# Substitutions in a nanobody against a DUF434 protein

The target is a DUF434 domain-containing protein from Eubacteriaceae: MANAKRGFVPEDRRNFSSSALPVLQAASSDVCHLLNRGYSLSPTLTFVANHYQLSVRQRLAIMRSVCSTEQREQRTRKIVDPAALKGQTVWIDGFNQIITLEVMACRSPLFLGMDGAVRDLAALRGTYRLIPETAWAVRSLLRFLKSVDVGAAVILLDAPVSNSGRLRQAIFEANAAFGLDLAVPLIRGVDAELSGHNLVMTADSAVLDRCAGWINFTGSLAQQQPYPLIQVWQ

The starting nanobody, numbered sequentially along its chain: QVQLVEYGGGSVQAGGYLRLSCVASGSTSSIAATGWYRQAPGKERELVASISNRDWEMYADSVKGRFTISRDNAKNTVYLQMNSLKPEDTAVYYCAARDKNSYTSLYWGQGTQVTVSS

In silico complex, binder last:
């Protein structure tokens, strides 16, 4: 109970060891090839992962890392320079961004996607709780927003997720030190709401495909850490 | 290319202090972040503290409040001030640096031994 790290299971030492990487890279190459031919990700990943006998965690890492060449190009073209946030409203996928930062603070595995986004394997499935690392994660998000002189920030939280109200409160309390114009609505359909905007902070692949522009915050912050990311593709 | 050299390791009694230095040479303008890892016998190497070129600091819970990381850009040096040392802090300490163009690998120093006697 006391020693669990967000985004880590003990098997990950084996799952993502240097000896495991070549198989993951071969599997990722196969998935990418089939995506480029128009196959859907979920059935493709099932077929390829079964062929290589990948673990559930290894399969998840590929799912969160690999996209088609066209998706990579389209998502990359939509990356917005953080300086463009000055005076603007930014729309933030709250749990997505905060959980990845918590995983970063835990020193748990983080994955570099083909699209440049940084993603985790926390897989909380609506069972979120605040952890000691949450304070650093929230402060890091607010520090970034302050540093770019954002006009306003809307941090969207999925209402059905456990402890969303407690996280909202923690965000408001942390904002006392930053003074941002900040809203933290609890809503349903966060992905749909984000997809309608041109200044979005998320690593969610479906939103990246649909939005008009996004800020690669988790990728940018990962560069500020002397902590190597895992790249399961080549 | 970047080379990292650690200085300042040694032996000290519990409750004492040490200051480690990590001196970088070569293409040092490409360094985005520097940190200190430690490895005790039979244990995995762990990140203890880090500082970025934008002064983002991070500390492991086990050293928070006791260790302080700092940077002197003019000397291409990163320091780790280690206070209130405990026998559990005994390890080889390694400097590591991230190049701004590499996500998957780090530059490493050769390490310096820190031994804390009870």

All structures and binding effects here are computed rather than measured, and may be mistaken.

1. Q: The binder's CDR2 residue Trp56 rests against target helix residues Ser140, Arg143 and Leu221. Would tyrosine in its place likely compromise the binder's hold? A: Yes, a severe loss is predicted. No reliable bound arrangement emerges, so Trp56 stays. Tyrosine's smaller ring and polar tip may fit this patch poorly.

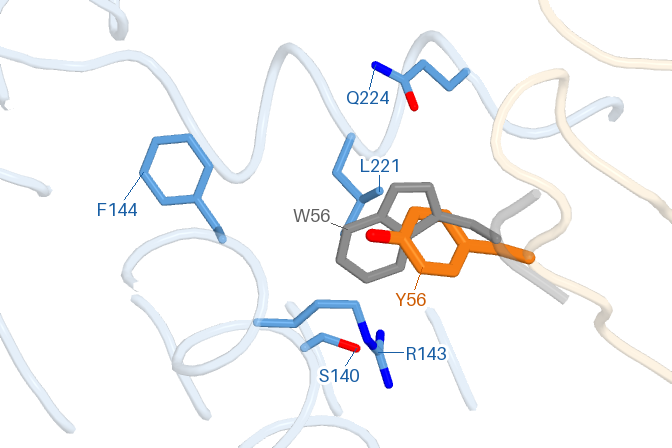
Tyrosine (orange) in place of Trp56 (gray), with target residues including Ser140, Arg143 and Leu221 in blue. Throughout, dashed lines are the polar contacts of just the one model drawn; only those that persist from model to model count as bonds in the text.

2. Q: Binder Arg54 lies against target Gln224 and hydrogen-bonds through its backbone to target Arg143, which Trp56 also touches; Asn101 in CDR3 has no lasting contact. What is the outcome of valine in place of Arg54, leucine in place of Trp56 and glycine in place of Asn101? A: Improved predicted binding, and all three carry forward. Val54 keeps the backbone bond and Leu56 meets target Trp136 and Leu221, although binder Ser52 loses its bond to Gln224. Leucine may suit those hydrophobic neighbours, and removing a positive charge near Arg143 may help, but the contributions cannot be separated.

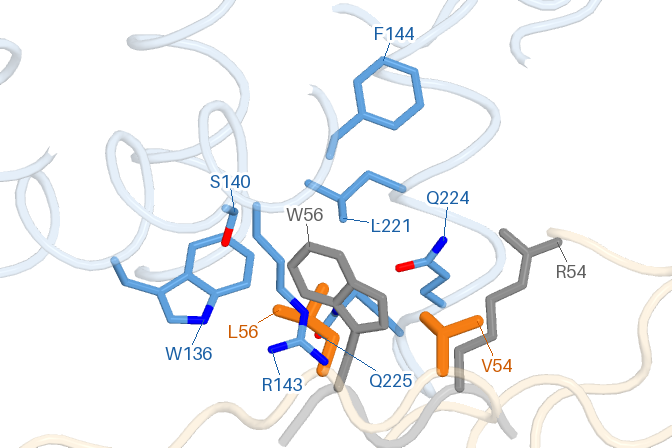
Leucine in place of Trp56 and valine in place of Arg54, near target Trp136, Arg143 and Leu221.

3. Q: Binder Leu56 contacts target Trp136 and Leu221, and the backbone of neighbouring Glu57 bonds to Trp136. Does a mutant with serine in place of Leu56 and glutamine in place of Glu57 hold on more tightly? A: Seemingly not; its predicted grip loosens sharply, and neither is kept. Ser56 only grazes target Arg143, and Gln57 only grazes Trp136. Binder Val54 and Asp55 lose their backbone bonds to Arg143, and binder Glu44 loses its packing against target Arg13. Serine is plausibly too small and polar to anchor the loop.

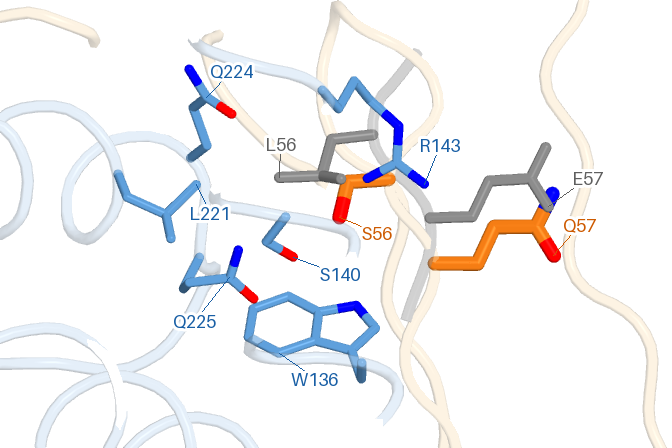
Serine in place of Leu56 and glutamine in place of Glu57, near target Trp136 and Arg143.

4. Q: Is a mutant with valine in place of Leu56, which touches target Trp136 and Leu221, expected to gain or lose affinity? A: It is predicted to lose a great deal. The complex becomes uncertain, and leucine stays. Hydrophobicity alone seems insufficient: valine is shorter and branches nearer the backbone, so it may not reach the patch.

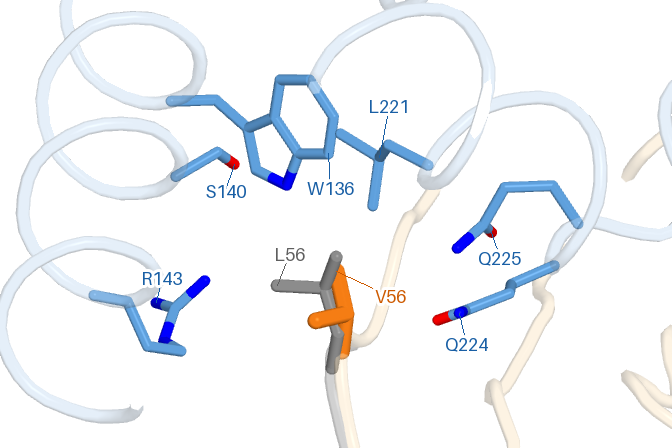
Valine in place of Leu56, near target Trp136 and Leu221.

5. Q: The binder's CDR3 residue Arg98 leans on target Gln223 and hydrogen-bonds to the target backbone at Ala222, Gln225 and Tyr227. Would leucine in its place compromise the hold? A: Yes, the predicted hold is far weaker, so Arg98 stays. No dependable binding position is found, probably because leucine's side chain cannot donate the hydrogen bonds that arginine supplies.

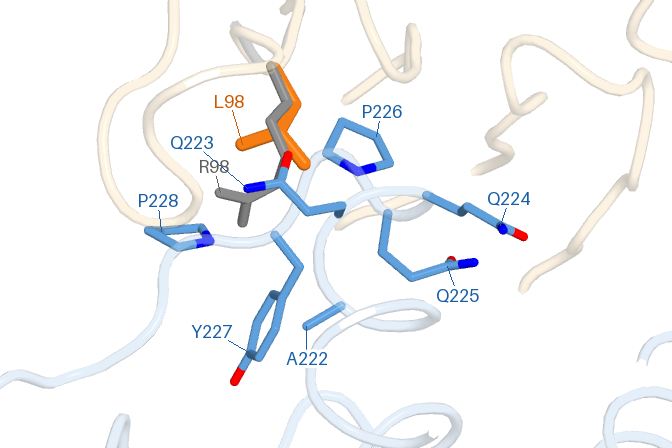
Leucine in place of Arg98, overlaid on the earlier pose beside target Ala222, Gln225 and Tyr227.

6. Q: Binder Leu56 and Met58 both touch target Trp136, Met58 also meets target Ala105, and Asp99 in CDR3 brushes target Gln223. What follows from tyrosine in place of Leu56, leucine in place of Met58 and threonine in place of Asp99? A: Greatly impaired predicted binding, so none is kept. The new contacts are unresolved. Tyr56 is the leading suspect, having already fared badly alone.

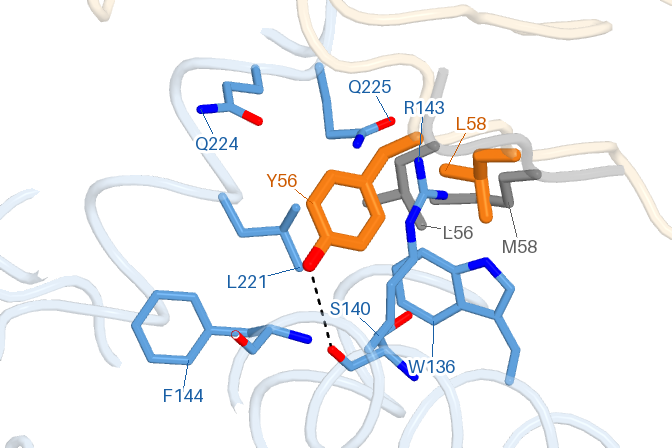
Tyrosine in place of Leu56 and leucine in place of Met58, near target Trp136, Arg143 and Leu221.

7. Q: In CDR3, Ser102 skims target Gln223, while Thr104 skims target Pro228, Leu229 and Gln231. Does the binder hold more tightly with threonine in place of Ser102 and asparagine in place of Thr104? A: Seemingly not; its modelled grip is much looser, and both are dropped. No convincing complex emerges, which such light contacts do not explain.

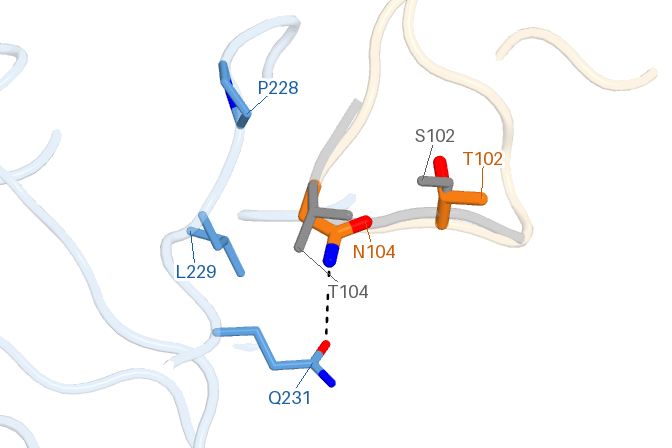
Asparagine in place of Thr104 and threonine in place of Ser102, with target Pro228, Leu229 and Gln231.

8. Q: Tyr103 in CDR3 nestles among target Leu112, Ala222, Gln223 and Leu229, bonding to the target backbone at Gly219 and Leu229; binder Leu106 covers target Pro226 and Pro228. Is valine in place of both Tyr103 and Leu106 predicted to raise or lower affinity? A: It is predicted to lower it greatly, so both originals stay. The mutant cannot be placed reliably. Two shorter side chains probably leave this largely hydrophobic surface poorly covered.

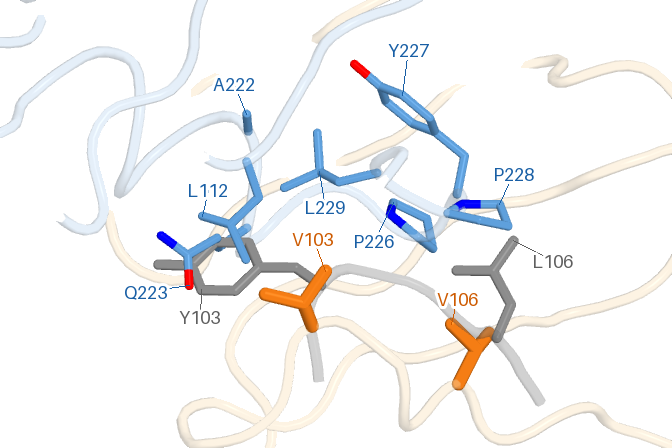
Valine in place of both Tyr103 and Leu106, near target Leu112, Pro226, Pro228 and Leu229.

9. Q: Ala32 in CDR1 lightly touches target Gln223 and Gln224, while binder Leu56 and Met58 share target Trp136. Would serine in place of Ala32, phenylalanine in place of Leu56 and isoleucine in place of Met58 compromise the hold? A: Yes, a large loss is predicted, and none carries forward. The binding geometry is uncertain. A rigid ring and a side chain branched near the backbone may fit awkwardly around Trp136, though Ser32 could also contribute.

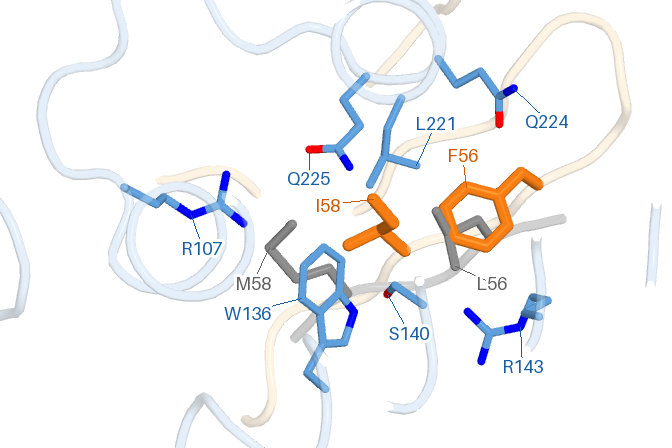
Phenylalanine in place of Leu56 and isoleucine in place of Met58, near target Arg107, Trp136 and Leu221.

10. Q: Binder Asp55 bonds through its backbone to target Arg143, Leu56 meets target Trp136 and Leu221, and Ser105 in CDR3 grazes target Pro228. How does binding fare with lysine in place of Asp55 and tyrosine in place of both Leu56 and Ser105? A: It is predicted to be heavily impaired, and all three are discarded. No clear interface emerges. Tyr56 is again suspect, and lysine may be repelled by Arg143.

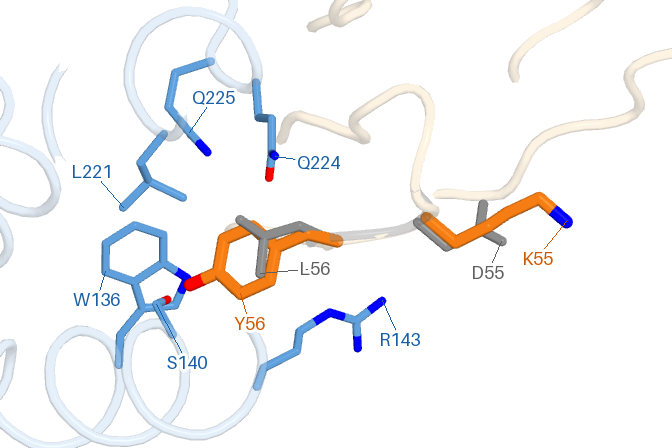
Tyrosine in place of Leu56 and lysine in place of Asp55, overlaid on the earlier pose near target Trp136 and Arg143.

11. Q: Binder Leu56 sits against target Trp136 and Leu221, Gly101 has no steady partner, and Tyr103 covers the patch around target Leu112 and Leu229. Does a mutant with tryptophan in place of Leu56, asparagine in place of Gly101 and leucine in place of Tyr103 hold more tightly? A: Seemingly not; its predicted grip is far weaker, and it is set aside. Its placement is uncertain. Since the starting design accommodates Trp56 and Asn101, suspicion falls on losing the Tyr103 ring, although undoing earlier substitutions may also matter.

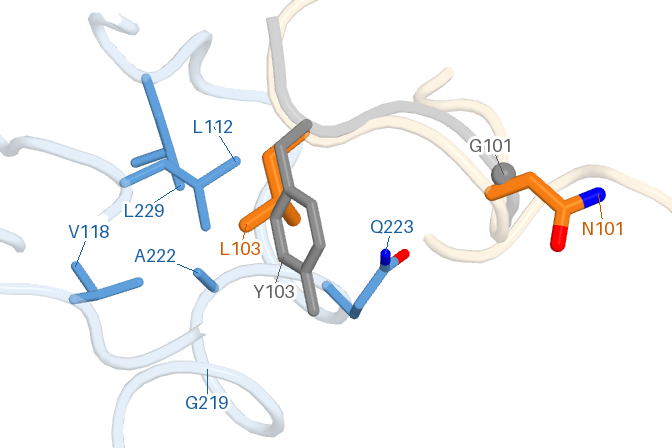
Leucine in place of Tyr103 and asparagine in place of Gly101, overlaid on the earlier pose near target Leu112, Gln223 and Leu229.

12. Q: Binder Val54 makes a backbone bond to target Arg143, and Met58 contacts target Ala105 and Trp136. With threonine in place of Val54 and leucine in place of Met58, is the binder expected to gain or lose affinity? A: A gain is predicted, making this the best design so far. Thr54 keeps the backbone bond and adds a hydrogen bond to target Gln224. Leu58 keeps methionine's partners and adds target Arg107, while binder Asp55 loses its bond to Arg143. The gain could come from threonine's hydroxyl, leucine's packing or both.

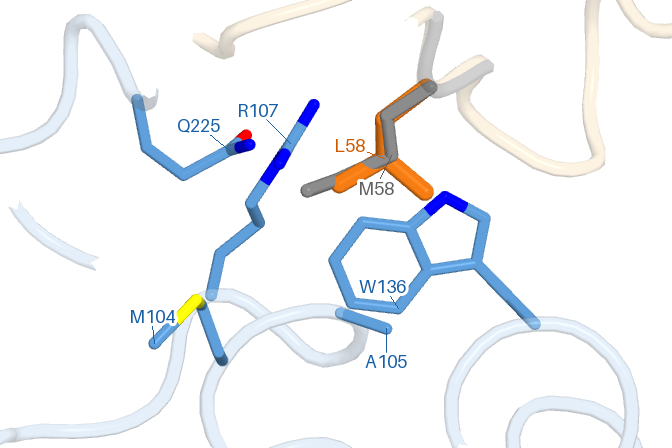
Leucine in place of Met58, near target Ala105, Arg107 and Trp136.

13. Q: Binder Leu56 now touches target Trp136 and Arg143, Leu58 touches target Ala105, Arg107 and Trp136, and Tyr103 touches target Leu112, Gln223 and Leu229. Would aspartate in place of Leu56, tyrosine in place of Leu58 and isoleucine in place of Tyr103 compromise the hold? A: Yes, it is expected to suffer badly, and none is retained. No trustworthy complex results, perhaps because three packing sites change at once and one acquires a charge.

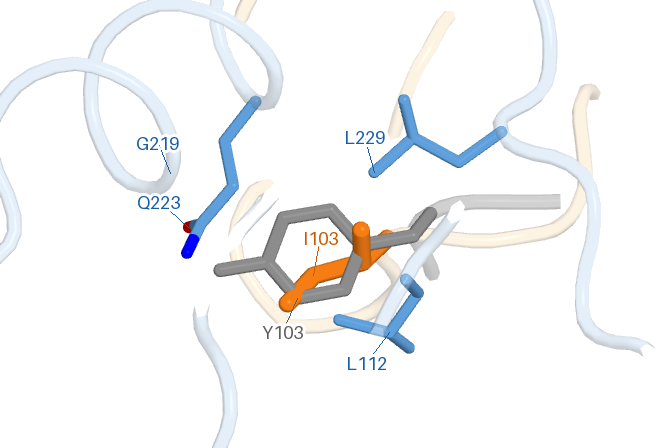
Isoleucine in place of Tyr103, near target Leu112, Gln223 and Leu229.

14. Q: What is the binding outcome of valine in place of Asp99, a CDR3 residue that only brushes target Gln223? A: Improved predicted binding, and valine is kept. It still scarcely meets Gln223, but the backbones of binder Gly101 and Ser102 now hydrogen-bond to that residue, replacing a bond from binder Lys100. The benefit therefore seems indirect, perhaps through a better-fitting loop shape.

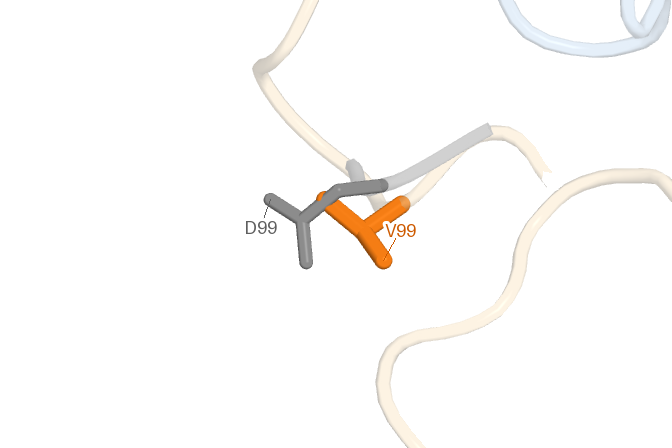
Valine in place of Asp99, with no target residue close enough to be drawn.

15. Q: Binder Thr54 hydrogen-bonds to target Arg143 and Gln224, and Leu58 rests on target Ala105, Arg107 and Trp136. Does a mutant with valine in place of Thr54 and isoleucine in place of Leu58 hold more tightly? A: Seemingly not; its computed grip loosens greatly, and neither is adopted. Its contacts cannot be assigned reliably. Valine lacks threonine's hydroxyl but is tolerated in earlier designs, so isoleucine's different branching may be the larger problem.

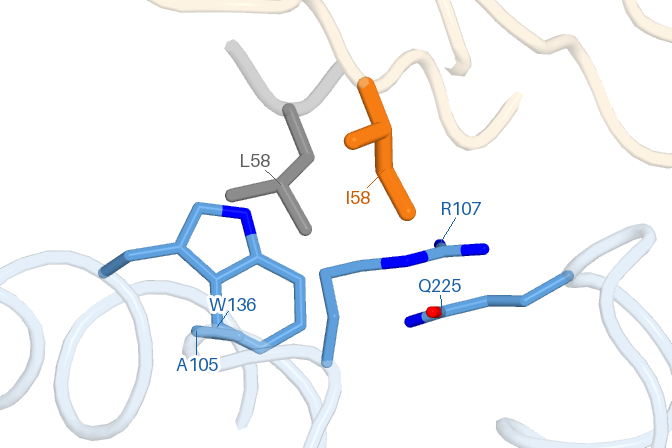
Isoleucine in place of Leu58, near target Ala105, Arg107 and Trp136.

The best design overall is mutant 14, which carries Thr54, Leu56, Leu58, Val99 and Gly101. It has a confidently modelled interface and is predicted to bind far better than the starting nanobody.

Its sequence: QVQLVEYGGGSVQAGGYLRLSCVASGSTSSIAATGWYRQAPGKERELVASISNTDLELYADSVKGRFTISRDNAKNTVYLQMNSLKPEDTAVYYCAARVKGSYTSLYWGQGTQVTVSS

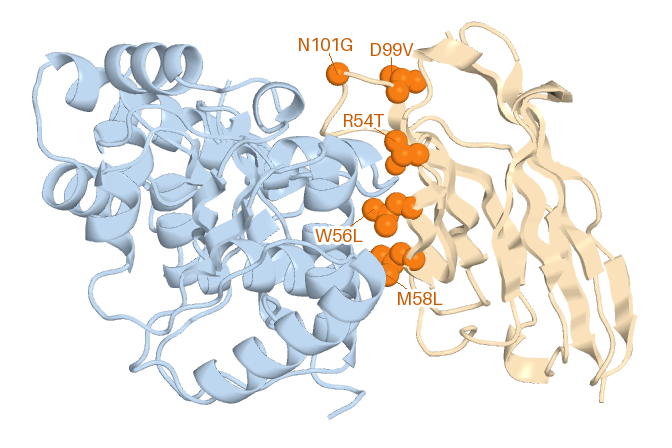
The whole final complex, with the target pale blue, the binder pale orange and side chains that differ from the start as orange spheres.

In the binder's CDR2, the predictions favor leucines at 56 and 58 around target Trp136, together with a small hydrogen-bonding threonine at 54 beside target Arg143 and Gln224. In CDR3, they favor arginine at 98 to bond to the target backbone, tyrosine at 103 against target Leu112 and Leu229, and leucine at 106 over target Pro226 and Pro228. Valine is preferred to aspartate at 99, apparently for loop shape. Binder Ala33, Tyr37, Glu44, Leu47, Ser50 and Ser52 supply further contacts, but alternatives there are untested.

The predictions argue most directly against tyrosine or valine at binder position 56 and leucine at 98, each tested alone. Combined substitutions also suggest avoiding small polar or acidic residues at 56, isoleucine at 58 and aliphatic replacements for Tyr103. Even lightly engaged positions call for care, since modest changes at 102 and 104 together bring a large predicted loss.